# Designing a minibinder against D-dopachrome decarboxylase

A phenylalanine projects from a helix of D-dopachrome decarboxylase, beside an exposed strand edge. The starting design, a 92-residue minibinder, pairs its first strand with that edge and lays its sheet over the helix. Every structure and binding outcome here is computed, not measured.

Target sequence: MPFVELDTNLPAGRVPAGLEKRLCAATAAILSKPEDRVNVTLRPGLAMAVNGSTDPCAQLIISSIGVVGTAEENRGHSARFFEFLTKEMGLGQDRVPSEAPRRVRE

Starting binder: HDRDRDRDRDDRESRMTLTLSTNPDGSPTAVVEVQAGRRRWVLRKQPTRDPRGNPIPPNIPPPAPNERPVAVEDGVRINGYTYVMTEYEVLQ

Here is the predicted structure of the unmutated complex.
Amino acid sequence: MPFVELDTNLPAGRVPAGLEKRLCAATAAILSKPEDRVNVTLRPGLAMAVNGSTDPCAQLIISSIGVVGTAEENRGHSARFFEFLTKEMGLGQDRVPSEAPRRVRE
Amino acid sequence: HDRDRDRDRDDRESRMTLTLSTNPDGSPTAVVEVQAGRRRWVLRKQPTRDPRGNPIPPNIPPPAPNERPVAVEDGVRINGYTYVMTEYEVLQ
């Protein structure tokens, strides 16, 4: 049974509604576990410092028996969790590494 | 059966920790740590170039006293991002 904790110093009003349920679904899909076996705790508004900074941050902790895969599987799981969190929380976003086409307006 | 495919499947609890934050220069930083038993993998999202285009060498923190490095893989590419992966053996 995956146990998932998401800690952030974002205030509760800045965390998207329903994130805890979407995180259940995402964890289930990424780790190939039943969604109803995933437990999520979301803790916003925390006093947090990461790398000596209190700028907006988040920490996701996933604990489960048998979650570890091969190194290649762990890379894939990591990328999918990063993509999920950056999209949902607006944290740690980089540009997509490909060049974006420019549109001529008007 | 997909859940029976790995005979070496470890019943030990495993942990993945993903941290999203900001470096002092304002750039995003991301680290993933996966630990199961006496193995720990750390994946650090690290740019290969600074904003001026100069190459950046990999930055890997020293290992903790209770672990030793087993492998380092630089320049790992996943979904268009570049990572450094380090594998450790946990000595306790």

Each variant mutates the baseline, meaning the best binder so far.

## The paired strand and the sheet beside it

Problem: Is the variant with S to D at position 21 and V to L at position 76 predicted to bind more strongly than the baseline?

Solution: No, far weaker. D21, on the paired strand, still meets target V50, while L76 leans on target R75. Placing a charge against nonpolar valine may be costly, but neither mutation is tested alone.

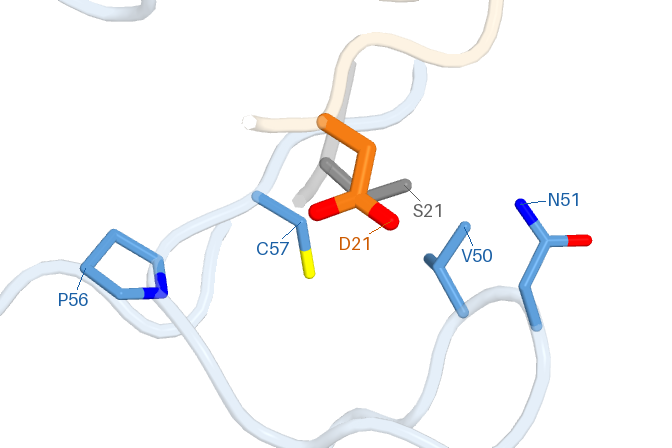
S to D at position 21 near target V50 and P56, with the old side chain gray, the new orange and target residues blue. Throughout, dashed lines are the polar contacts of just the one model drawn; some don't hold up in repeat predictions, and the text doesn't count them.

Problem: Are S to L at position 14 and V to L at position 32 together predicted to be beneficial, detrimental or neutral?

Solution: Neutral, so the baseline stands. L14 keeps its backbone pairing with target S64 but trades serine's side-chain hydrogen bonds for nonpolar contact with target V67. L32 still meets target S78. The binder shifts, and gains may offset losses.

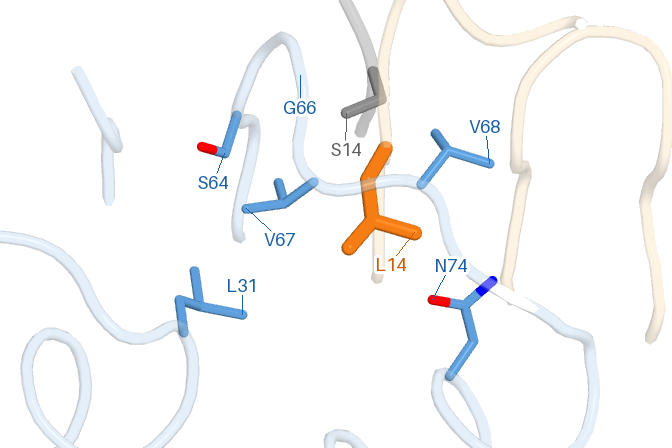
S to L at position 14 near target S64, V67 and V68.

Problem: Would I to Q at position 78 with M to F at position 85 help or hurt the modelled interaction?

Solution: Hurt. Polar Q78 gives up isoleucine's contact with target A79, while F85 reaches beyond target R75 to A71 and N74. The binder moves, and either mutation could be responsible.

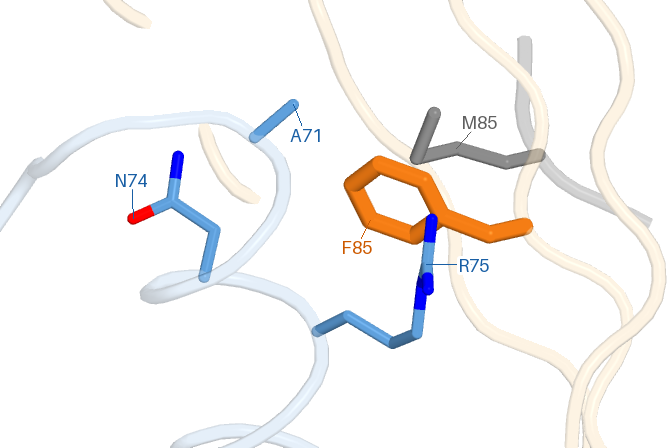
M to F at position 85 beside target A71, N74 and R75.

Problem: Would skipping S to E at position 14 mean missing a better predicted binder?

Solution: Yes, it is better and becomes the baseline. Serine's side chain bonds to the backbone of target S64 and V67, whereas glutamate reaches that of G66, V67 and V68. Its carboxylate probably suits the backbone NH groups of this target loop.

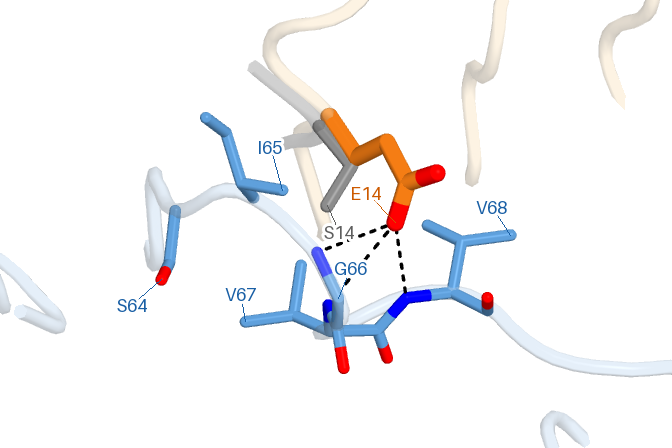
S to E at position 14 beside target S64 through V68.

## The neighbouring strands

Problem: Does Q to M at position 35 damage predicted binding?

Solution: It does. Both side chains, on the binder's second strand, only graze target V68. Binder L18 loses target S78, but the local contacts offer no clear explanation.

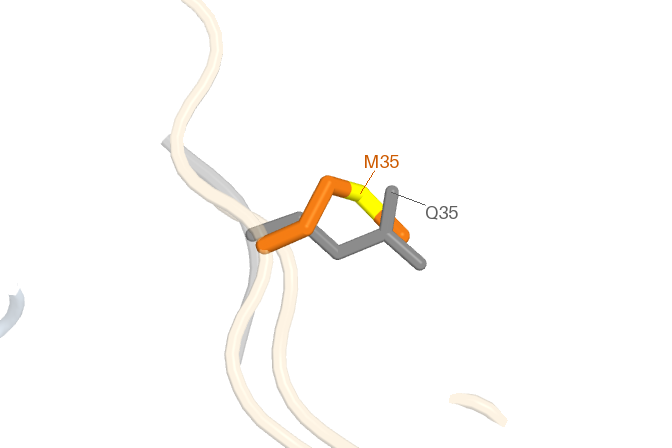
Q to M at position 35, with no target residue close enough to draw.

Problem: Is the variant with Y to F at position 83 predicted to be the better binder?

Solution: No, comparable, and tyrosine stays. Either ring rests against target F82, the projecting phenylalanine, suggesting that the hydroxyl contributes little.

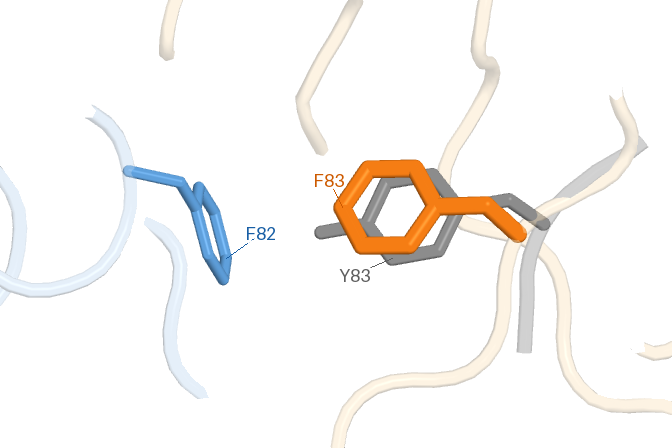
Y to F at position 83 beside target F82.

## The strand edge and the rim

Problem: Does R to Y at position 15 make a stronger predicted binder?

Solution: No, weaker. Arginine lies across target I61, a contact tyrosine gives up while only brushing nearby residues. Binder E14 also loses its hydrogen bonds to target V67 and V68, which may explain the decline.

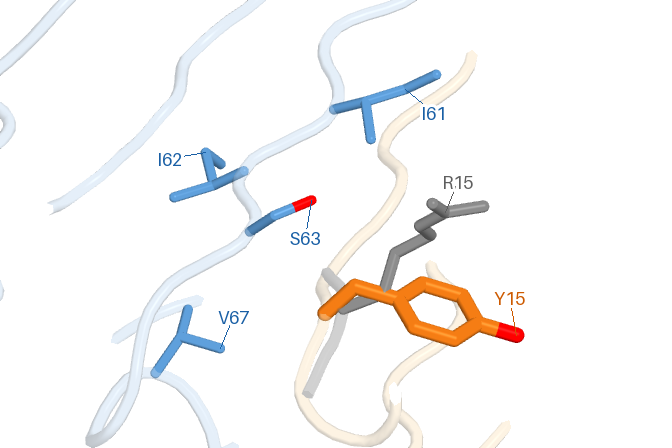
R to Y at position 15 near target I61, I62 and S63.

Problem: Label the predicted effect of L to W at position 20 with P to Y at position 28: beneficial, detrimental or neutral.

Solution: Detrimental. W20 keeps leucine's contacts with target F82, L85 and L91 and also presses against A58. Y28 retains target G92, leaves Q93 and gains L91 and D94. Binder M16 and L18 lose helix contacts, so the added bulk may unsettle the fit.

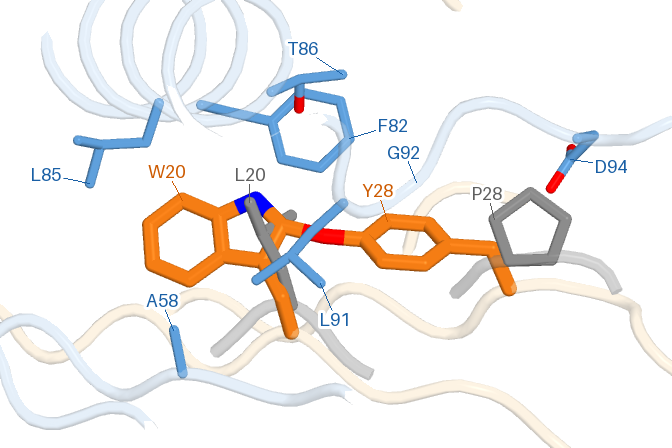
L to W at position 20 and P to Y at position 28 near target F82, L91 and D94.

Problem: Would G to H at position 80 help or hurt computed binding?

Solution: Hurt. This loop glycine only skims target E99, while histidine reaches target P97. Binder M16, L18 and I78 lose helix contacts, perhaps because the loop relies on glycine's backbone freedom.

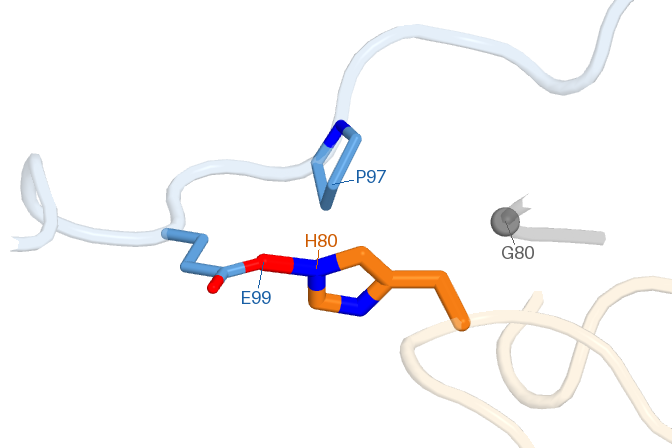
G to H at position 80 near target P97 and E99, with the old binder laid onto the new pose.

Problem: Would skipping T to W at position 17 mean missing a better predicted binder?

Solution: No, predicted binding declines. Contact moves from target Q59 to I61, and the binder's flanking M16 and L18 lose target H77 and S78. The large ring may disturb how the paired strand sits.

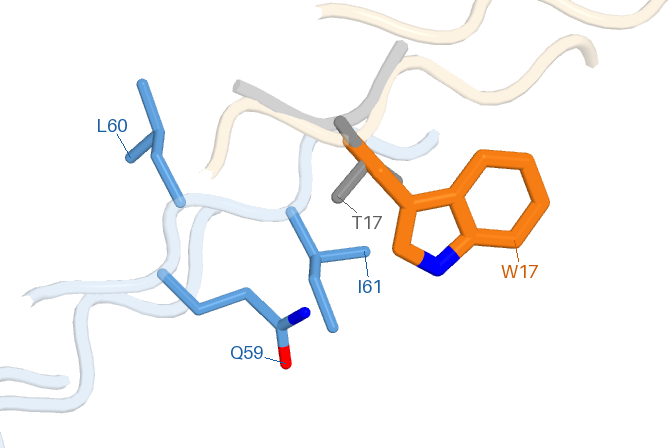
T to W at position 17 beside target Q59, L60 and I61.

Problem: Assess whether R to K at position 77 damages modelled binding.

Solution: It doesn't; the prediction improves, and K77 joins the baseline. Arginine, on the fourth strand, scarcely reaches target E99, and lysine has no lasting contact. The contacts leave this gain unexplained.

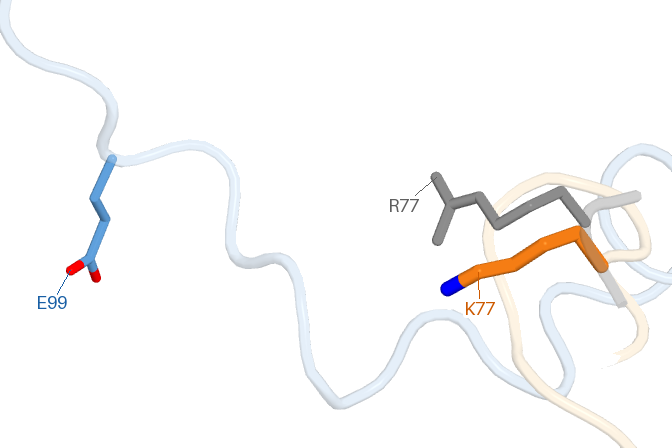
R to K at position 77 near target E99.

Problem: Is the variant with S to V at position 21 and N to V at position 79 predicted to be better?

Solution: No, far worse. V21 still touches target V50, but V79 loses asparagine's contact and hydrogen bond with target A79, and the binder shifts. Valine's side chain cannot make that bond, a plausible cost, though either mutation could matter.

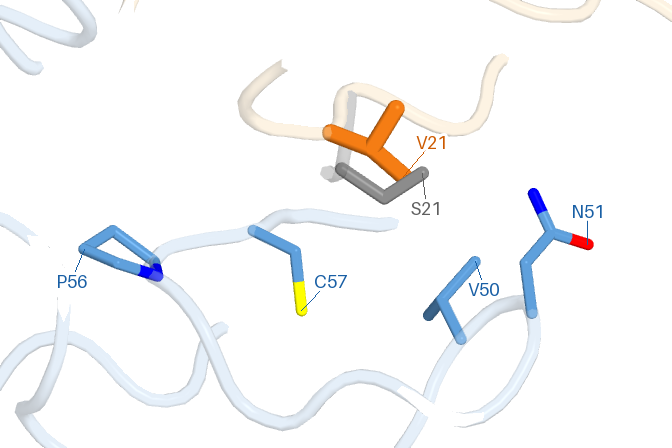
S to V at position 21 near target V50 and P56.

## The helix and its adjoining loops

Problem: Do V to M at position 34 and Y to E at position 81 together strengthen predicted binding?

Solution: Yes, and both enter the baseline. M34 touches target V68 and N74, as valine does. Y81 has no stable contact, and E81 sits near the like-charged target D94. Methionine may fit more snugly, but neither mutation can be credited alone.

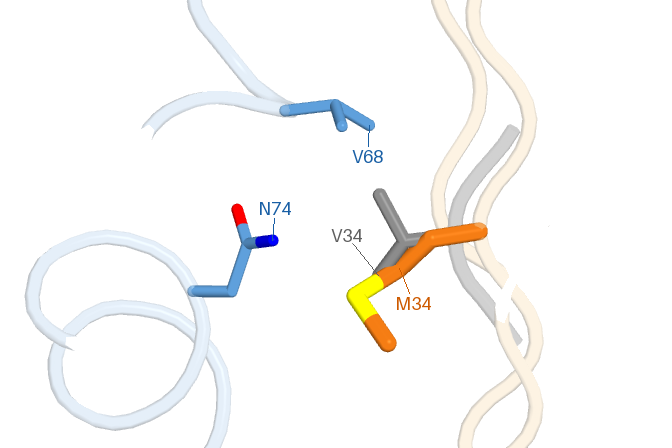
V to M at position 34 beside target V68 and N74.

Problem: Is M to Q at position 34 expected to be beneficial, detrimental or neutral?

Solution: Strongly detrimental. Glutamine keeps target N74 but loses V68. The binder shifts, and its E14 loses hydrogen bonds to target G66 and V67. Since glutamine resembles methionine in size, this spot appears to need a nonpolar side chain.

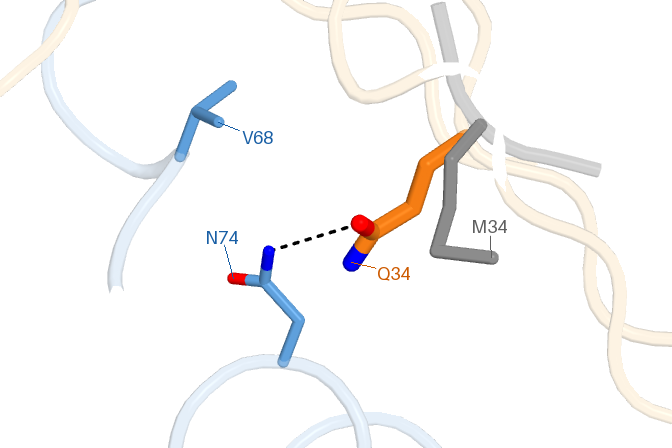
M to Q at position 34 near target V68 and N74.

Problem: Would M to S at position 16 with L to V at position 18 help or hurt the predicted interaction?

Solution: Hurt, severely. Backbone pairing survives, but S16 loses target V67 and H77, while V18 loses target S78 and F81 and gains L85. The shorter side chains probably underfill the space between the target's strand and helix.

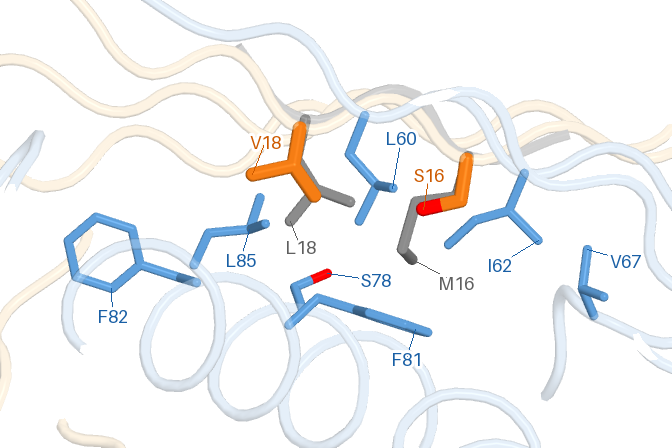
M to S at position 16 and L to V at position 18 near target L60, I62, F81 and F82.

Problem: Would skipping T to V at position 22 with K to F at position 45 mean missing a better predicted binder?

Solution: Yes, it is better, and both mutations are kept. V22 retains threonine's contact with target D55. F45 exchanges lysine's salt bridge to target D94 for contact with S78, A79 and F82 as the binder resettles. Covering this largely nonpolar helix face is a plausible gain, although the mutations are not separated.

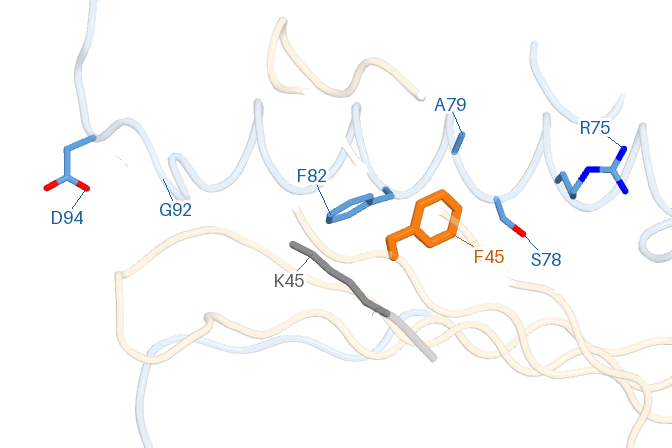
K to F at position 45 near target S78, A79, F82 and D94.

## What this target wants

The best design carries E14, V22, M34, F45, K77 and E81. It is predicted to bind far better than the start, with a confidently modelled interface.

Final binder: HDRDRDRDRDDREERMTLTLSVNPDGSPTAVVEMQAGRRRWVLRFQPTRDPRGNPIPPNIPPPAPNERPVAVEDGVKINGETYVMTEYEVLQ

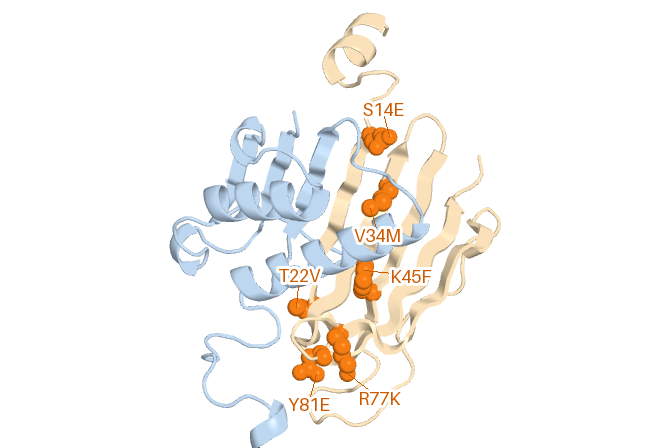
The final complex, with the target pale blue, the binder pale orange and side chains that differ from the start as orange spheres.

The predictions favor a strand whose positions 14, 16, 18 and 20 pair with target S64, I62, L60 and A58. Glutamate suits position 14, where it bonds to the target's loop backbone, with binder R15 lying on target I61. Binder M16, L18 and L20 supply nonpolar bulk around target F81 and F82.

Across the binder's sheet, the favored design has nonpolar M34 against target V68, aromatic F45 and aliphatic I78 on the helix, and hydrogen-bonding N79 alongside.

The predictions argue against polar glutamine at position 34, methionine at 35 and rings at 15, 17 or 80. Paired mutations also caution against shrinking 16 and 18, enlarging 20 and 28, or replacing the binder's S21, I78 or N79.